# Mutating a minibinder against a molybdopterin-binding oxidoreductase

The target was an oxidoreductase molybdopterin binding protein from Natrialbaceae.

Target sequence: MADGDLRVPSLSSSIRLVGEETTTVDGDSLASLPLQERECEIVCATGDRYTETWYGVPVLELLERASVPPETTHLLVVSGDGYRACVAVETALEGLLALGKNGRPLADASDYETRFVAVGADGPRTVKDVGRIEAMTLEPGEDPEAYELGVESAPESESEPVSTPTAEAPSPDDAA

Starting minibinder: NMTKQEKKLEFARKILYSLSKRILAENGLLTEENLKELKEFFKELRKDPSVKDPYDVFIRVKKFLERVISR

In silico complex, binder last:
């Protein structure tokens, strides 16, 4: 493994950071941000464990740039394709906006350029191709999963669409 | 005034103090005694020269909370 510079790849799009201010990071601004490496043990749904060494921008750096309010309880991390995870801030604060893994840019080894990763986050909450990170302050007892539309299989509602009016039971003739 | 690094440390302390209060409250542990202990913890943290970056702040706060919650 080369000990050379950790590369910051060009990004296909910018990433919006939404706190008290909305700001963006793109390829040029990422090149000016500190990078850190962190080893994270990943526990798969199968129970297998493995350690990856990620590098990227610490989440704390991003939150500071967006002047995130101190009362923030969660981060909504949204991919460019609309996938979202609502991550408790205490989990996210150990995290990175990862640009690479094991010394190699993600863009070189995968079909995504960035990944939000954090120690203690389960797989659904490590978001690929991050497009937006937004600070949220949820009320006590609010369910963060309510903000993750499409994270799980969304059940289709076959109950009533909007008010189709009146359904009287049809007559027996109508049954065929 | 404050350096760029000192601003980052202060940001981390502010967000982590707020987080600590919420975590204690969620566990039914935000008593006046624990709040006093939390305030003292952050005062000592601000004075500690071994705290060099925001991640150091996070780790110290995490350990403090684990200790209080496990009582």
């Amino acid at each position: 493994m080369a000990d050379g510079d950790l590369r910051v790849p060009s990004l296909s799009s910018s990433i919006r950071l939404v706190g008290e201010e909305t700001t963006t990071v793109d390829g040029d601004s990422l090149a000016s941000l500190p990078l850190q490496e962190r080893e994270c043990e990943i526990v798969c749904a199968t129970g297998d464990r493995y350690t990856e060494t990620w590098y990227g921008v610490p989440v704390l750096e991003l939150l500071e740039r967006a002047s995130v309010p101190p009362e923030t309880t969660h981060l909504l991390v949204v991919s460019g394709d609309g996938y979202r995870a609502c991550v408790a801030v205490e989990t996210a604060l150990e995290g990175l906006l990862a640009l690479g893994k094991n010394g190699r840019p993600l863009a070189d080894a995968s079909d995504y350029e960035t990944r939000f990763v954090a120690v203690g986050a389960d797989g659904p909450r490590t978001v690929k191709d991050v497009g937006r990170i937004e600070a949220m302050t949820l009320e006590p007892g609010e369910d963060p999963e309510a903000y993750e539309l499409g994270v799980e299989s969304a059940p289709e509602s076959e109950s009533e669409p909007v008010s189709t009016p009146t359904a009287e039971a049809p007559s027996p003739d109508d049954a065929a | 005034n404050m350096t760029k690094q000192e601003k980052k440390l202060e940001f981390a302390r502010k967000i982590l103090y707020s987080l600590s209060k919420r975590i204690l409250a969620e566990n039914g542990l935000l008593t006046e005694e624990n709040l006093k202990e939390l305030k003292e913890f952050f005062k000592e943290l601000r004075k500690d020269p071994s705290v060099k970056d925001p991640y150091d702040v996070f780790i110290r706060v995490k350990k403090f909370l684990e200790r209080v919650i496990s009582r």

All structures and effects on binding described here were computed, and none was measured.

## Round 1: I15V

Predicted binding strength for the I15V variant was lower than for the starting design. Ile15, in the binder's first helix, had rested against Pro70 in a target loop, whereas valine only grazed that proline and the target's Leu93. Being one carbon shorter, it probably left this hydrophobic spot underfilled.

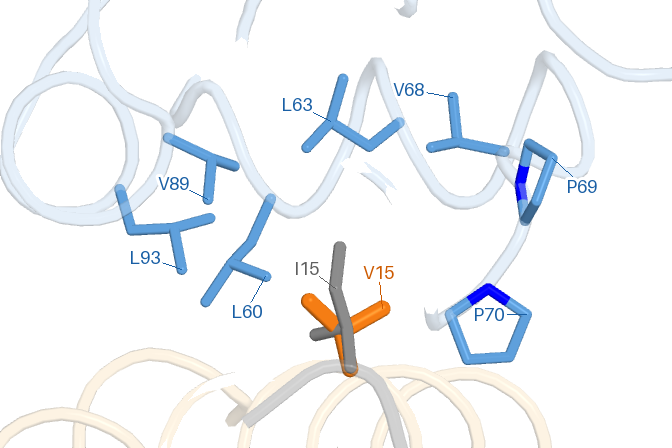
I15V near target Pro70 and Leu93, with the old side chain in gray, the new one in orange and target residues in blue. Throughout, dashed lines are the polar contacts of just the one model drawn; the text counts only contacts that most of the models share.

## Round 2: S18A+R22Q

With S18A+R22Q, predicted binding went down. The binder's Ser18 and Arg22 had hydrogen-bonded to the target backbone at Pro70 and Thr72, respectively. Alanine still touched Pro70 but had no hydroxyl to offer, and glutamine only brushed Thr72 and Thr73. The hold on this loop had apparently loosened, though the blame could not be divided between the mutations.

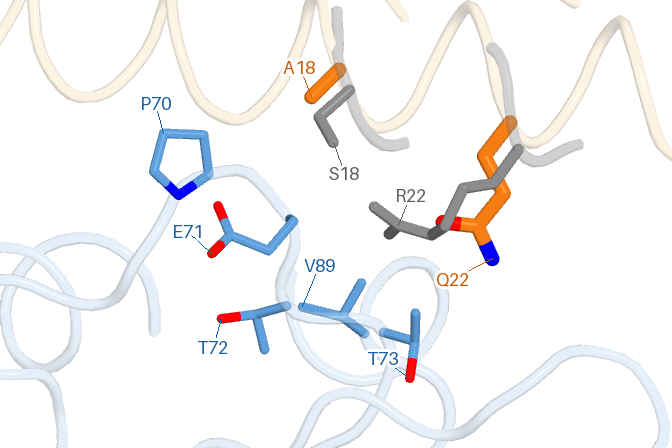
S18A+R22Q beside the target loop from Pro70 to Thr73.

## Round 3: R22L

In silico, the R22L variant's affinity declined sharply relative to the best design so far. Leucine kept the arginine's contact with target Thr73 but lost the hydrogen bond to the Thr72 backbone. A purely aliphatic side chain seemed a poor match for this rather polar patch.

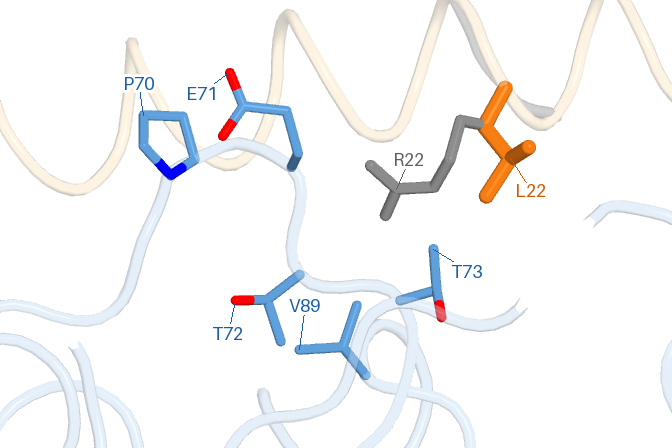
R22L beside target Glu71, Thr72 and Thr73.

## Round 4: K62S

Against the target, the K62S variant was predicted to perform worse than the best design so far. Lys62, in the binder's third helix, had formed a salt bridge with target Glu94. Serine, short and uncharged, made no lasting contact, so the lost ion pair was the likely cause.

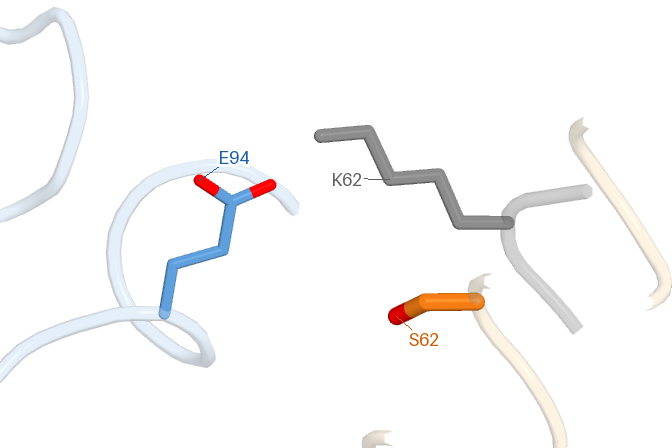
K62S opposite target Glu94.

## Round 5: R22L+F58N

For R22L+F58N, computed binding strength fell far below that of the best design so far. The model could not place this binder reliably, so there were no new contacts to read. Asparagine removed the binder's Phe58 ring, which had lain against target Leu93 and Glu94, but R22L had been very costly alone, leaving the effect of F58N unknown.

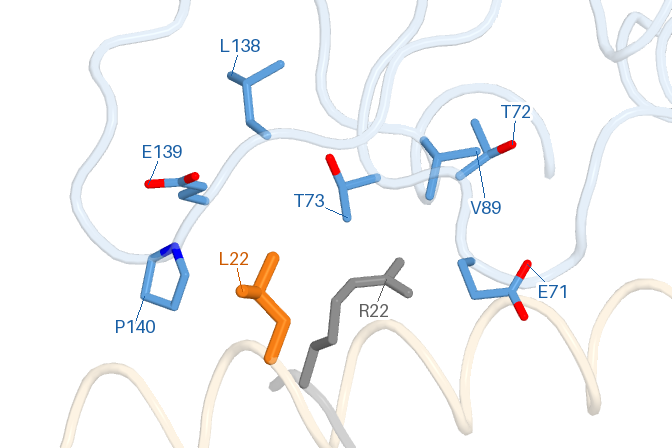
The R22L mutation of this pair, near target Thr72 and Thr73.

## Round 6: K14W

K14W brought predicted binding down. Lys14, in the binder's first helix, had leaned on target Pro70, and tryptophan did the same without finding another partner. Aromatic rings often stack well on proline, and the contacts did not explain this decline.

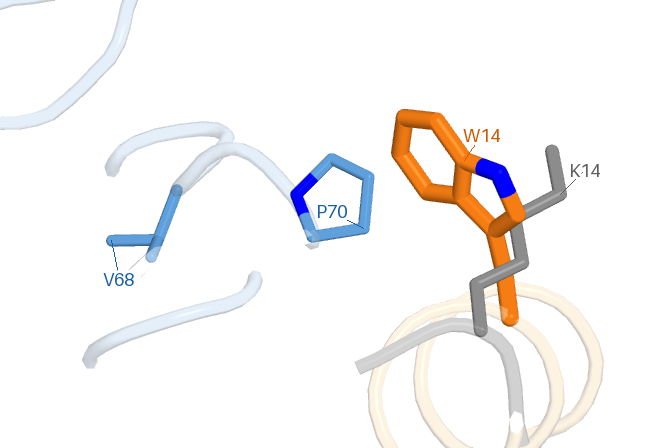
K14W near target Val68 and Pro70.

## Round 7: P54A+F58M

The modelled affinity of P54A+F58M declined relative to the best design so far. Both third-helix positions kept their target partners, Leu60 for residue 54 and Leu93 and Glu94 for residue 58. The binder's Phe11 even gained contact with target Ser67, and its Lys62 settled against Glu94. The rigid rings of proline and phenylalanine may have fitted better than their replacements, but the contacts gave no clear answer.

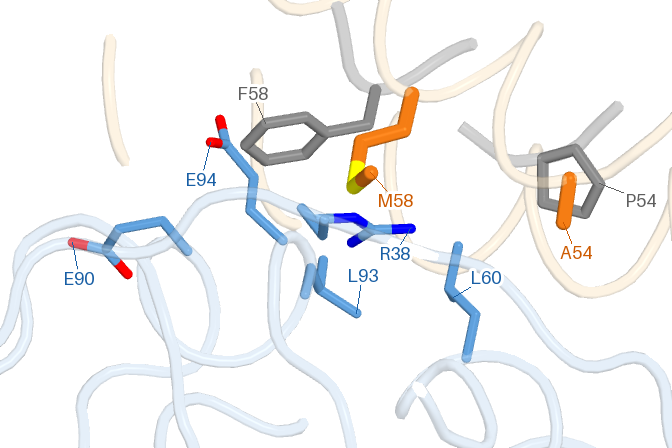
P54A+F58M with target Leu60, Leu93 and Glu94.

## Round 8: A12D

The A12D variant was expected to perform far worse against the target than the best design so far. Ala12, in the binder's first helix, had only skimmed target Leu60. Aspartate pressed against that leucine and brought its negative charge close to target Glu64. Repulsion and the cost of shielding a carboxylate from water probably outweighed the extra contacts, as in the previous round, at binder Phe11 and Lys62.

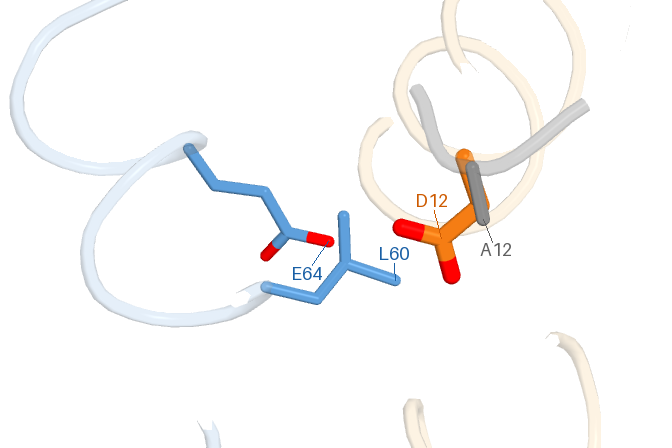
A12D next to target Leu60 and Glu64.

## Round 9: L19H

Binding strength for L19H appeared far lower in the prediction than for the best design so far. Histidine lay against target Glu90, just as the binder's Leu19 had, so no lost partner accounted for the drop. With target Val89 and Leu93 nearby, the site plausibly preferred an aliphatic side chain to a polar ring.

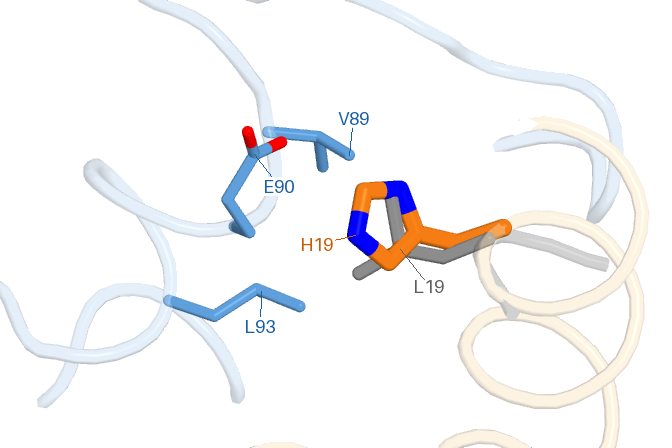
L19H among target Val89, Glu90 and Leu93.

## Round 10: A12P+Y55V

With A12P+Y55V, computed binding went down. The binder's Tyr55 had lain against target Arg38 and Glu94, while valine scarcely reached Gln36 and Arg38. Proline at binder position 12 gave up alanine's faint contact with target Leu60, and the salt bridge from binder Lys8 to target Glu61 disappeared. Proline may have distorted the first helix, although losing the tyrosine ring could equally have been responsible.

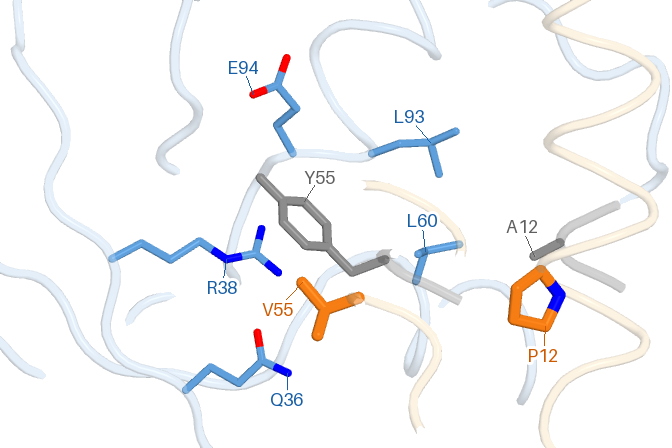
A12P+Y55V with target Gln36, Arg38, Leu60 and Glu94.

## Round 11: F11K+K62H

In silico, affinity for F11K+K62H dropped steeply relative to the best design so far, and no dependable binding arrangement emerged. The binder's Phe11 had nestled among target Leu60, Leu63, Glu64 and Val68, a largely hydrophobic site likely to disfavor lysine. Histidine, shorter and mostly neutral, would also be a weak substitute for binder Lys62 opposite target Glu94. Either change could have contributed.

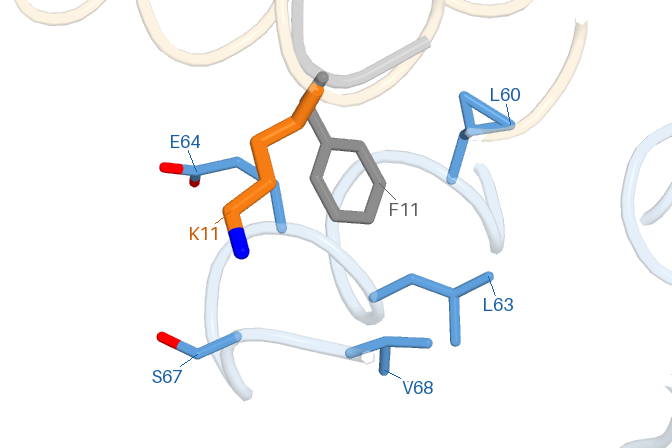
The F11K mutation of this pair, with target Leu60, Leu63, Glu64 and Val68.

## Round 12: K14E+L19E

Against the target, K14E+L19E was modelled to perform far worse than the best design so far. Its placement was too uncertain to interpret. The binder's Lys14 and Leu19 had touched target Pro70 and Glu90, respectively, and both became acidic. A glutamate at position 19 would presumably repel Glu90, though its effect was not isolated.

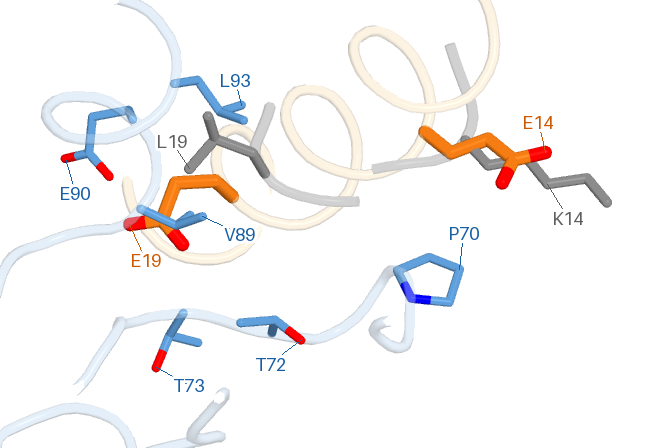
K14E+L19E near target Pro70, Glu90 and Leu93.

## Round 13: Y17F+E26R

Predicted binding strength for Y17F+E26R was higher than for the best design so far, and both mutations were carried forward. Binder position 17 made no steady contact as either tyrosine or phenylalanine. Glu26, further along the first helix, had made none either, but arginine there formed a salt bridge with target Glu90. That charge reversal was the more plausible source of the gain, although it was not tested alone.

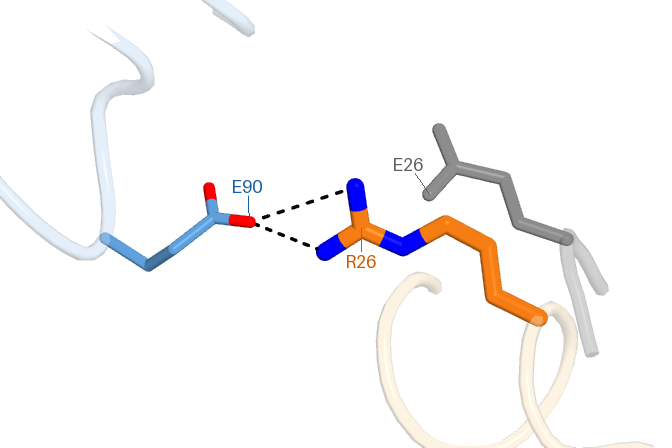
The E26R mutation of this pair, opposite target Glu90.

## Round 14: R26Y+Y55F

R26Y+Y55F sent predicted binding far down from the best design so far. Tyrosine at binder position 26 lost the salt bridge to target Glu90 and found no replacement. The binder's Tyr55 had been touching target Gln36 and Arg38, and phenylalanine retained only Arg38. The result was consistent with a useful positive charge at 26, but the missing hydroxyl at 55 may also have mattered.

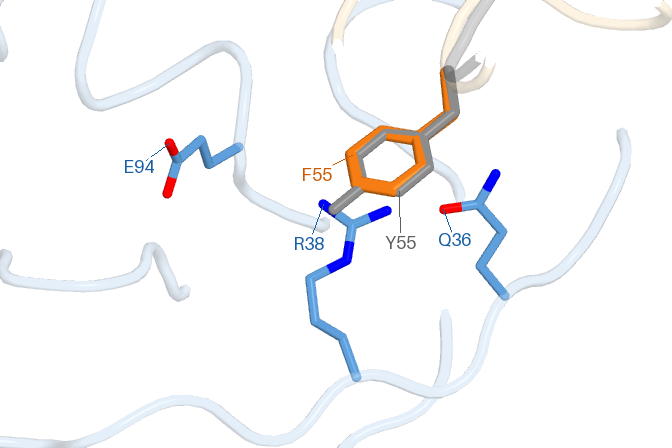
The Y55F mutation of this pair, with target Gln36, Arg38 and Glu94.

## Round 15: I15L+K39R

The computed affinity of I15L+K39R improved over the best design so far, and the pair was kept. Leucine at binder position 15 retained isoleucine's contact with target Pro70 and also reached Leu93. Position 39, in the binder's second helix, stayed clear of the target with either side chain. Better hydrophobic filling at 15 would fit the earlier decline with valine, though an indirect contribution from K39R could not be excluded.

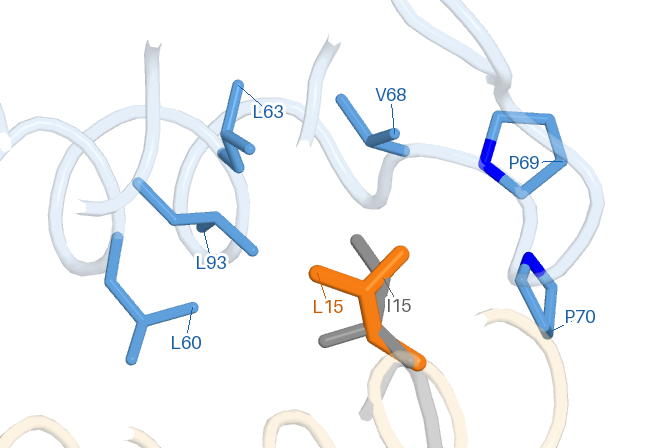
The I15L mutation of this pair, between target Pro70 and Leu93.

## Round 16: R22H

Against the target, R22H was predicted to perform better than the best design so far, and it was retained. The binder's Arg22 had touched target Glu71 and Thr73 and hydrogen-bonded to the Thr72 backbone. Histidine gave up that bond, which was evidently dispensable, and lay against Thr73 and Pro140.

Elsewhere, the binder's Lys14, Ile23 and Ala25 gained contacts with target Pro70, Glu90 and Pro140, respectively. Its Leu15 left target Leu93, while Lys8 and Ser18 lost packing against Glu61 and Pro70 but kept their polar links. The flat, polar ring may have let the helix settle toward Pro140 in a way that leucine and glutamine had not.

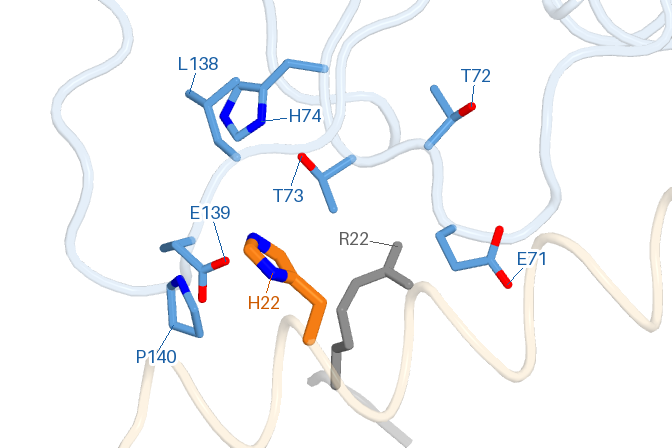
R22H with target Thr72, Thr73 and Pro140.

## The final design

The best design overall carried I15L+Y17F+R22H+E26R+K39R. It was predicted to bind far better than the starting design, with a confidently modelled interface.

Final minibinder: NMTKQEKKLEFARKLLFSLSKHILARNGLLTEENLKELREFFKELRKDPSVKDPYDVFIRVKKFLERVISR

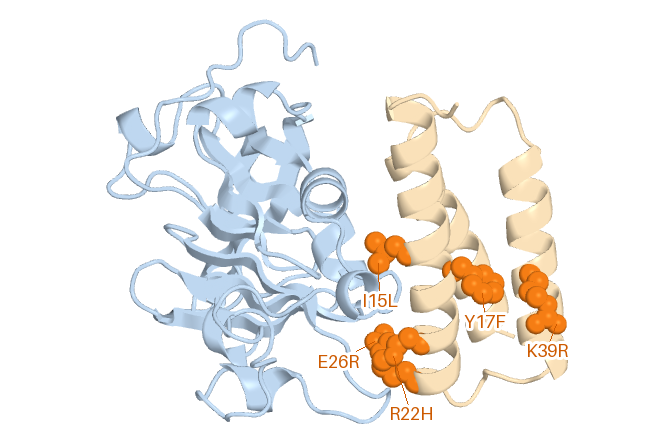
The final complex, with the target in pale blue, the binder in pale orange and side chains that differ from the start as orange spheres.

## What the target wants

The predictions favored a binder whose first helix carried most of the interface with well-fitted hydrophobic side chains. Its Phe11 sat among target Leu60, Leu63 and Val68, its Leu15 against Pro70, and its Leu19 against Val89 and Glu90. Along the target loop, binder Ser18 supplied a hydrogen bond to the Pro70 backbone, and histidine was the best residue tried at 22, meeting Thr73 and Pro140. From the third helix, the aromatic Tyr55 lay against target Arg38, and Phe58 against Glu90, Leu93 and Glu94.

Around these contacts, the models favored long, positively charged side chains, with binder Lys8, Arg26 and Lys62 pairing with target Glu61, Glu90 and Glu94, respectively.

They argued against an acid at binder position 12, valine at 15, a polar side chain at 19, leucine at 22, tryptophan at 14 and a short, neutral residue at 62. More tentatively, since these changes came only in pairs, they also disfavored proline at 12 and replacing the aromatic residues at 11, 55 and 58.